Antibody variants against the ClpS adapter protein

The target was the ATP-dependent Clp protease adapter protein ClpS from Crossiella: MFPVVLHDDKATQMSVVAYALAEVCRIAPEEAVRLMLLVHNEGKAEVACYTSADEAERVVAQMHFHGIDATVAVTQ

The starting antibody Fv, with heavy (HC) and light (LC) chains each numbered sequentially, was: VH: EVHLVESGGGLVQPGRSLRLSCAASGFTFSDNSMHWVRQAPGKGLEWVSDISSDGGSTGYADSVKGRFTVSRDNAKNSLYLQMNSLRGEDTAIYYCAKEPYFGKYSIPGLMDVWGQGTTVTVSS VL: DIQMTQSPILLSASVGDRVTITCRASQSVGFFVNWYQQRTNGSPRLLIYAATTLLSGVPSRFSGSGSGTDFTLTINSLQPDDEADYYCQQNFDEHSSTFGAGTRLEIK

This is the structural model for those sequences.
Amino acid sequence: MFPVVLHDDKATQMSVVAYALAEVCRIAPEEAVRLMLLVHNEGKAEVACYTSADEAERVVAQMHFHGIDATVAVTQ
Amino acid sequence: EVHLVESGGGLVQPGRSLRLSCAASGFTFSDNSMHWVRQAPGKGLEWVSDISSDGGSTGYADSVKGRFTVSRDNAKNSLYLQMNSLRGEDTAIYYCAKEPYFGKYSIPGLMDVWGQGTTVTVSS
Amino acid sequence: DIQMTQSPILLSASVGDRVTITCRASQSVGFFVNWYQQRTNGSPRLLIYAATTLLSGVPSRFSGSGSGTDFTLTINSLQPDDEADYYCQQNFDEHSSTFGAGTRLEIK
């Protein structure tokens, strides 16, 4: 599994983060709002997890296109 | 039960000042950003101002910027709107409204509970 | 500023009808559209946020849909108490929230 982690960014509007979660990760609006607020409040959060490393890296690239700080975390 | 009660409205002449108050009860006031929204007679809703939960960040609509000042006193569970240099177009019902707070988060710009409003009439 | 254009301005319908109110944003607001109800001599009441999410305590006959620029509020099986003005609002821009001009719903 390849988790995608979003990191808080003071410069990016929370609405942009939530919309990107919905568009890029196909997350329902209510959950996208919850995850966006979790990233804001905790400094980072896992927002999605993929079985393909290529898919995870593609998602991170799409997040960067929206100006959002994201990484693929390494897990078991 | 969450309640918001506005007061301080009245009839004033153009160029004069009024200070509106909003008394909050039934929730932890210091957790919530607050908004002022007005409604001219027979017209729709117009956002006026907001203030963050700690009072450190404020915003204003262009139509009131430089004339209105929003403030809050968290010890008194109170929100205020100082309205200076009043004009005829400021005639409206003024509502205070709270943003929801879900423990560690809120939804900026969302207004889940509104007061009953206080009427301001600016007339010569 | 992001403009919110509502239609229709006035809607007349009968108890039991299904009615739809639309709201169009001048630019994309994602899903950050909220719907409020205001009965005559009443204060605004939040019905729906994030385009589709019903606030707790709002009857299930209310529903919202849309994303981007086009949004709808639907009332299924209209009730007499639904006679009110309805407003959409965008909160995509945290510091420049704007409301639509409103839709008056009259019950025949």

All structures and binding outcomes described here were computed, and none was measured.

The first variant combined HC K104T in CDR-H3 with LC D93S in CDR-L3. The starting design had no reliable placement on the target, so neither original residue had known contacts. Predicted binding was weaker. With both charges removed the placement remained uncertain, leaving no structural explanation.

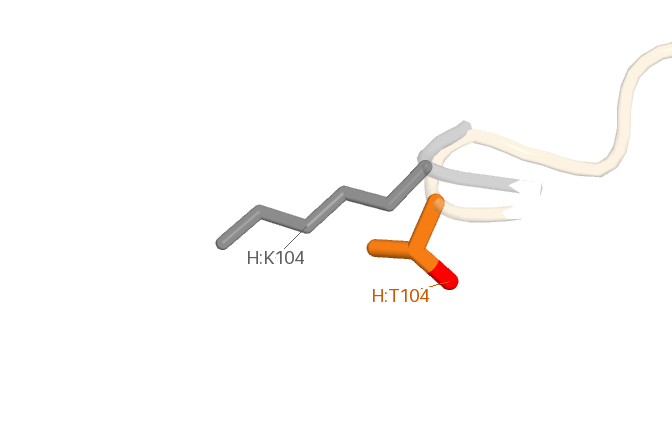
HC K104T, with the old binder overlaid on the new pose, the old side chain gray and the new orange; target residues, blue in these close-ups, are too distant to appear. In every panel, a dashed line is a polar contact in that particular model; the text follows the consensus of the predictions, so the two can differ.

LC F31L in CDR-L1 and LC D93R, again at positions without known partners, traded an aromatic ring for an aliphatic side chain and reversed a charge. The result was a predicted loss, with the complex still unresolved.

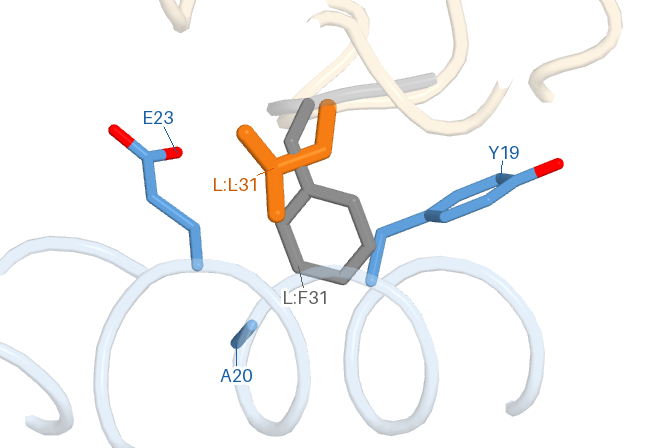
LC F31L near target Y19, A20 and E23, with the old binder overlaid on the new pose.

HC K104M removed a positive charge while LC F92Y added a hydroxyl, both in the unplaced starting design. The pair was predicted to impair binding, and no dependable contacts emerged to say why.

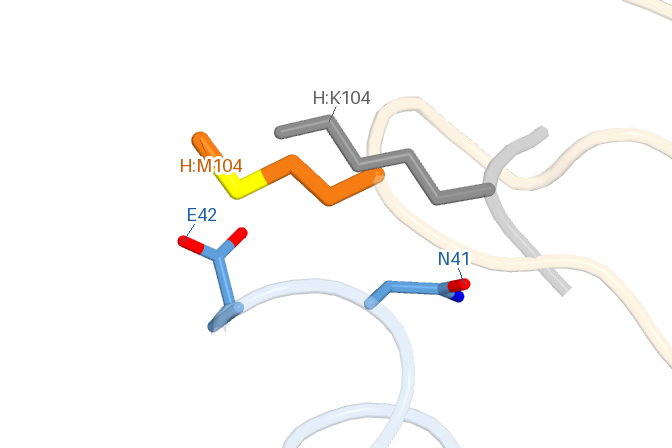
HC K104M with target N41 and E42.

LC A50G in CDR-L2 and LC D93N took away a methyl group and a charge, neither with an established partner. This variant was expected to be a weaker binder. It too lacked a credible pose, so the starting design stayed.

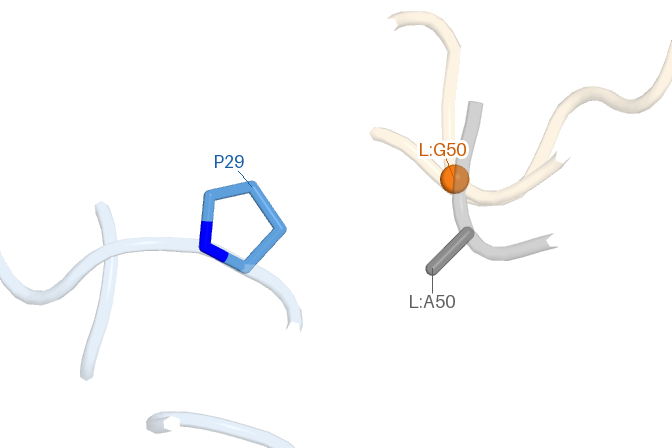
LC A50G with target P29.

HC S106P and LC D93E were then made in the same unplaced design. They gave a large predicted gain and became the best design so far. The Fv now had a defined position, yet HC P106 only grazed target L37, and LC E93 only brushed target Q13. Proline restricts the backbone and may have held CDR-H3 in a useful shape, though the longer glutamate could also have contributed.

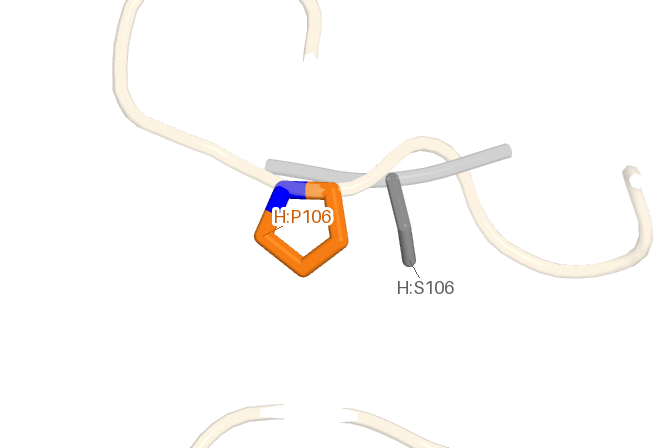
HC S106P, with no target residue near enough to be drawn.

On that background, LC F31W enlarged a ring lying against target A18, Y19, A22 and P29, and LC A50V enlarged a residue just reaching P29 and V33. Predicted binding was much weaker. The tryptophan added target A32, and both the valine and LC F32 met V33. However, LC T53 left target E30, and LC E94 moved from target Q13 to M14. The extra bulk may have displaced the light chain.

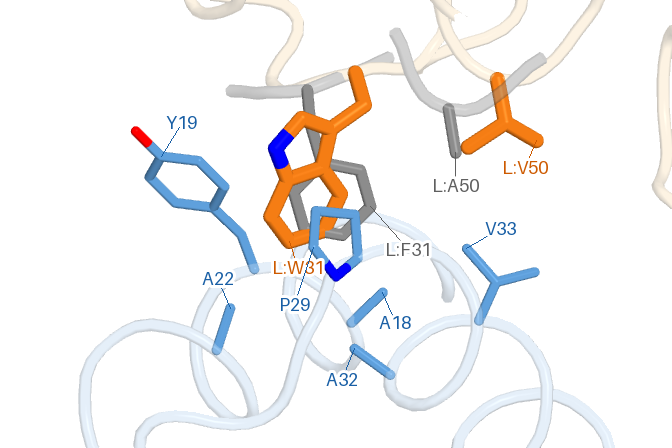
LC F31W and LC A50V with target A18, Y19, A22, P29, A32 and V33.

HC P108L replaced a proline resting on target M14. It came with LC F92L, where the phenylalanine lay against target S15 and hydrogen-bonded to it through the backbone. A large predicted loss followed, and the pose became uncertain. Leucine may have supplied neither the proline's rigidity nor the ring's flat surface.

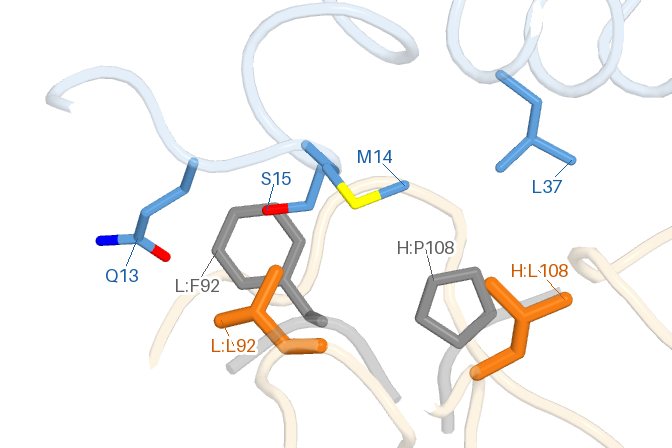
LC F92L and HC P108L with target Q13, M14, S15 and L37.

HC F102W altered the ring covering target V33, R34 and L37, while LC A50S made a residue at the edge of P29 and V33 polar. These were predicted to impair binding severely. No trustworthy placement remained; an oversized ring or a hydroxyl beside nonpolar surface could have been responsible.

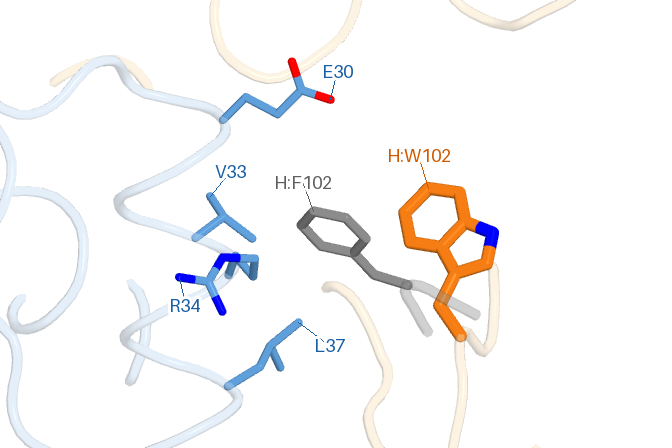
HC F102W with target E30, V33, R34 and L37.

HC Y105P removed a tyrosine that contacted target L37, N41 and E42 and hydrogen-bonded to E42. Alongside it, LC F31Y modified the ring against target A18, Y19, A22 and P29. The variant was expected to be a far weaker binder and had no settled pose. Proline could not reproduce the tyrosine's reach or hydrogen bond, and the new LC hydroxyl may have suited its largely nonpolar patch poorly.

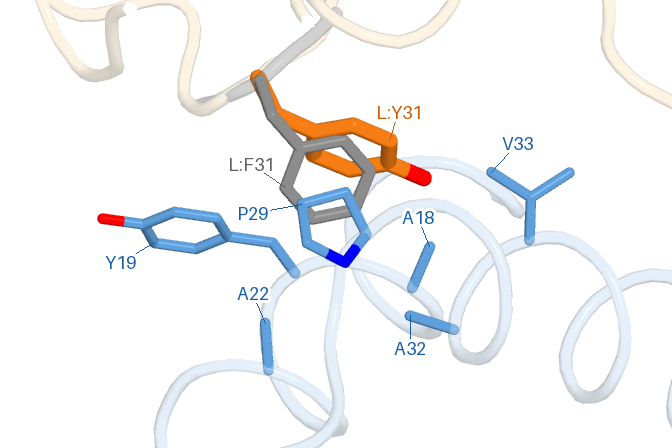
LC F31Y overlaid on the earlier pose, with target A18, Y19, A22, P29, A32 and V33.

HC F102Y added a hydroxyl to the ring over target V33, R34 and L37, and LC T53V removed one from a residue touching target E30. Predicted binding was stronger, making this the best design so far. HC Y102 kept R34 and L37, exchanged V33 for E30, and hydrogen-bonded to that glutamate, while LC V53 still touched E30. The new bond was a plausible source of the gain, although the mutations were not separated.

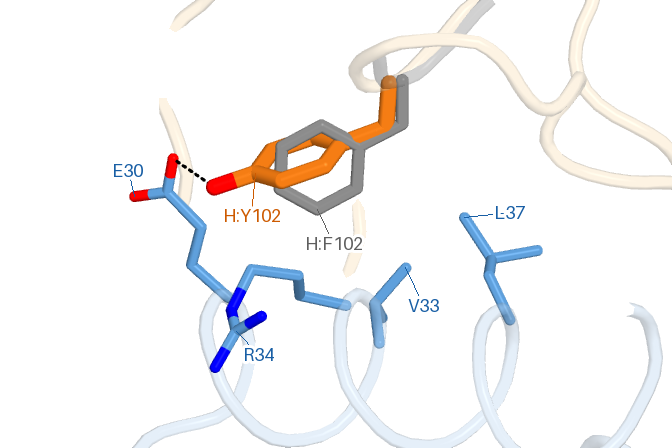
HC F102Y with target E30, V33, R34 and L37.

With those carried forward, HC Y105W replaced the tyrosine that met target L37 and N41 and bonded to E42, and LC E93P replaced the glutamate skimming target Q13. The predicted loss was large, and the Fv could no longer be placed reliably. Tryptophan lacks the phenolic hydroxyl, and proline may have distorted CDR-L3.

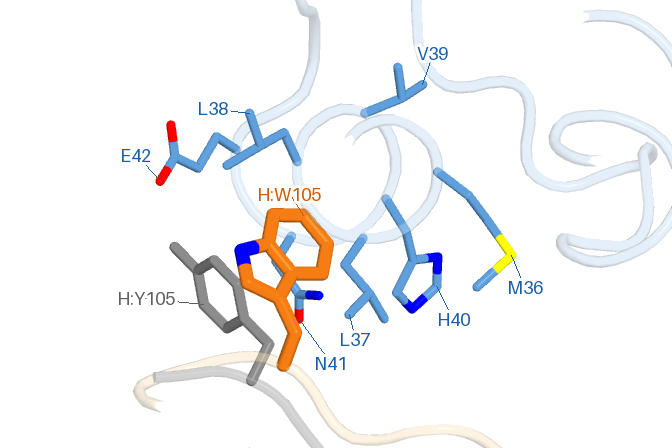
HC Y105W overlaid on the earlier pose, with target residues M36 through E42.

HC Y102F removed the hydroxyl bonded to target E30, while HC I107Y enlarged a residue resting on target V33. Predicted binding was much weaker. HC F102 touched V33 and L37 but lost E30 and R34; HC Y107 reached V33 and M36, and LC F31 also met V33. The added nonpolar contact apparently could not offset the lost bond or possible crowding.

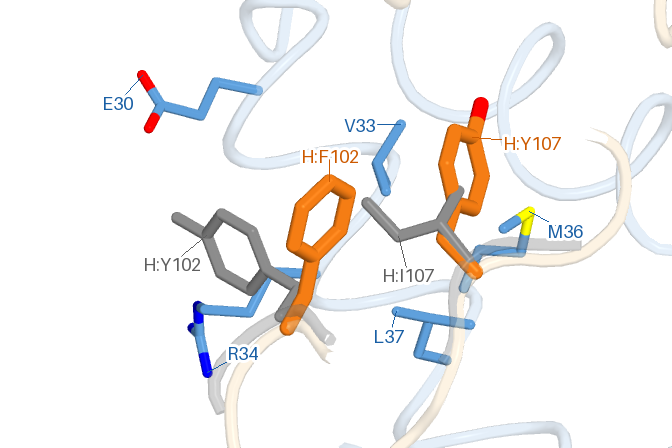
HC Y102F and HC I107Y with target E30, V33, R34, M36 and L37.

LC F31H changed the ring now contacting target A18, Y19, A22, P29 and A32, and LC T52L changed a residue on the fringe of P29. Together they were predicted to impair binding greatly, and the pose became doubtful. A smaller, more polar histidine was probably a poor match for that hydrophobic patch, though the leucine may have shared the blame.

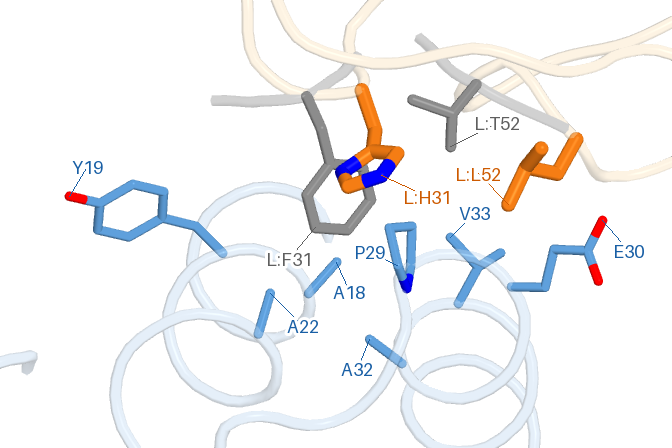
LC F31H and LC T52L with target A18, Y19, A22, P29, E30, A32 and V33.

HC Y102M replaced the tyrosine spanning target E30, R34 and L37, with LC A50T at the margin of P29 and V33. This was expected to be a weaker binder. Methionine covered V33, R34 and L37 without bonding to E30, and the threonine stayed marginal. LC Y49 gained a hydrogen bond to target E30 and LC F32 reached V33, while HC I107 lost V33 and LC F31 lost A32. The substitute bond and retained packing may have limited the damage.

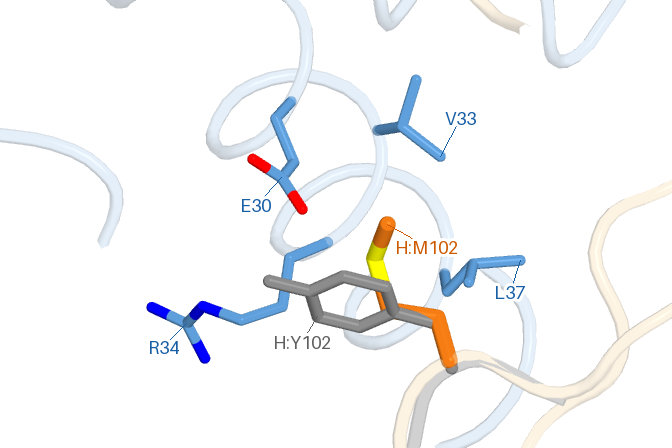
HC Y102M with target E30, V33, R34 and L37.

LC Y49E changed a framework residue lightly touching target E30, and LC E94D shortened one lightly touching target Q13. The outcome was a large predicted loss, without a dependable pose. Such slight contacts explained little, but a new carboxylate beside E30 could have been repulsive.

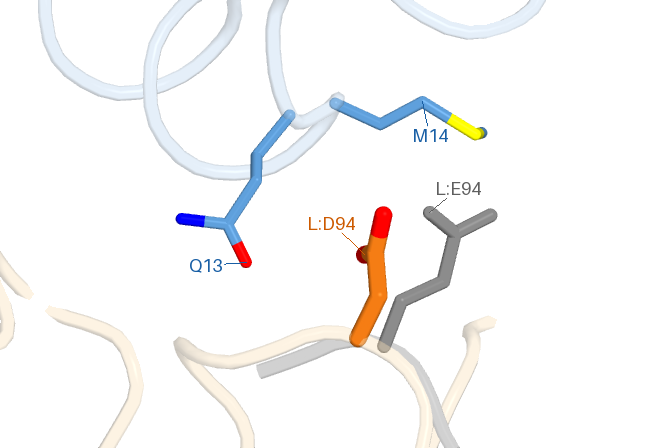
LC E94D with target Q13 and M14.

HC Y102S and HC Y105H replaced the tyrosines bonded to target E30 and E42, respectively. Predicted binding was far weaker. The serine made no lasting contact, while the histidine kept L37 and N41 but bonded to N41 instead of E42. Target V33 lost HC I107 and gained LC F31. Both replacements were probably too short to reach the glutamates.

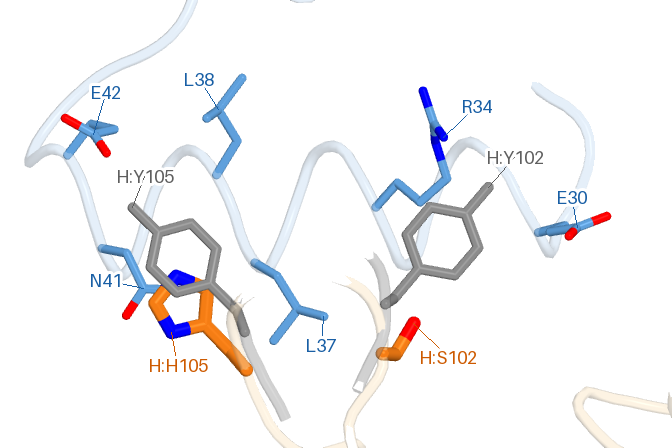
HC Y105H and HC Y102S with target E30, R34, L37, L38, N41 and E42.

HC Y102F, removing the hydroxyl that met target E30, was next paired with HC P108Y at the proline on target M14. The variant was expected to be a much weaker binder. HC F102 kept L37 and made a backbone hydrogen bond to N41, HC Y108 met V33 and M36, HC P106 reached M14 and H40, and LC F31 gained V33. HC Y105 lost L37, N41 and its bond to E42. CDR-H3 seemed to have shifted, giving up both glutamate anchors.

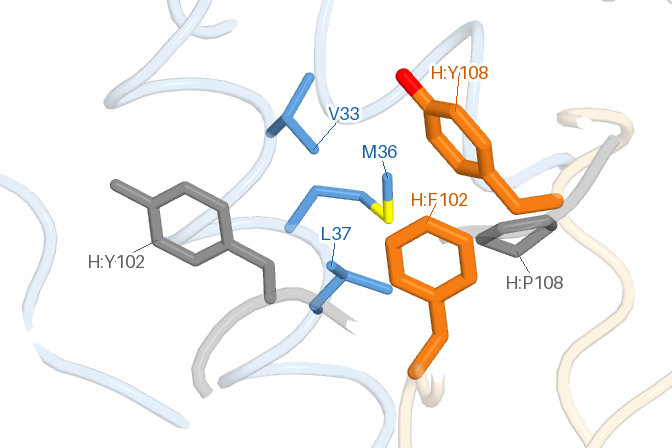
HC Y102F and HC P108Y with target V33, M36 and L37, the old binder overlaid on the new pose.

HC Y102D put an acid in place of the tyrosine on target E30, R34 and L37, and HC P106S reverted the proline grazing L37. These were predicted to impair binding sharply. The aspartate found no stable partner, the serine still grazed L37, and LC F31 gained target V33. Lost ring packing, repulsion from E30 and a looser loop were all possible causes.

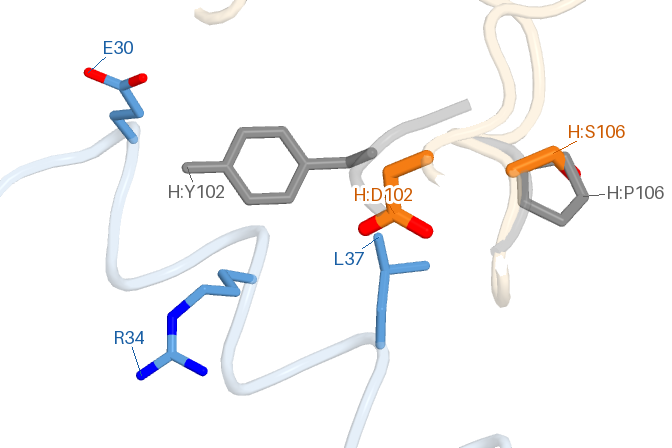
HC Y102D and HC P106S with target E30, R34 and L37.

The best design overall carried HC F102Y, HC S106P, LC T53V and LC D93E, with a confidently modelled interface and much stronger predicted binding than the start: VH: EVHLVESGGGLVQPGRSLRLSCAASGFTFSDNSMHWVRQAPGKGLEWVSDISSDGGSTGYADSVKGRFTVSRDNAKNSLYLQMNSLRGEDTAIYYCAKEPYYGKYPIPGLMDVWGQGTTVTVSS VL: DIQMTQSPILLSASVGDRVTITCRASQSVGFFVNWYQQRTNGSPRLLIYAATVLLSGVPSRFSGSGSGTDFTLTINSLQPDDEADYYCQQNFEEHSSTFGAGTRLEIK

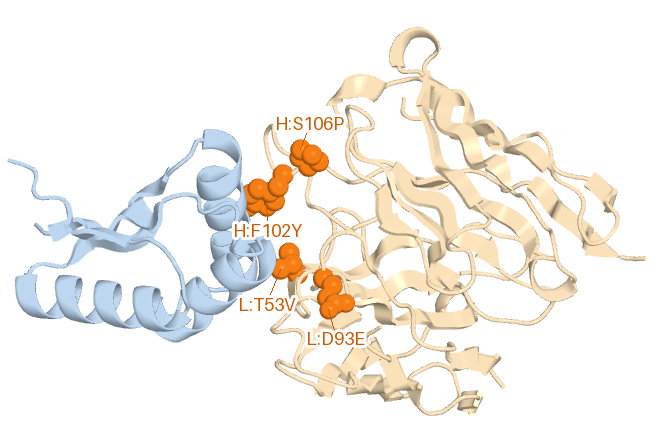
The final complex, with the target pale blue, the binder pale orange and side chains differing from the start as orange spheres.

The predictions favored a binder that covered this target's helical, largely nonpolar surface and hydrogen-bonded to its flanking glutamates. In CDR-H3, that meant tyrosines at HC 102 and 105, whose rings shared target L37 while they bonded to E30 and E42. HC K104 added a salt bridge to E42, HC I107 covered V33, and HC P108 met M14. Proline at HC 106 was favored, perhaps for loop shape.

On the light chain, the predictions favored phenylalanines: LC F31 against target A18, Y19, A22, P29 and A32, LC F32 against S15, A18 and M36, and LC F92 against S15, with a backbone hydrogen bond. LC V53 sat against target E30, and LC E93 was retained despite little contact. They argued against enlarging the interface rings, polar substitutes at LC 31, extra bulk at LC 50 or HC 107 and 108, and acids near target E30. Because mutations always came in pairs, each of these preferences remained an inference.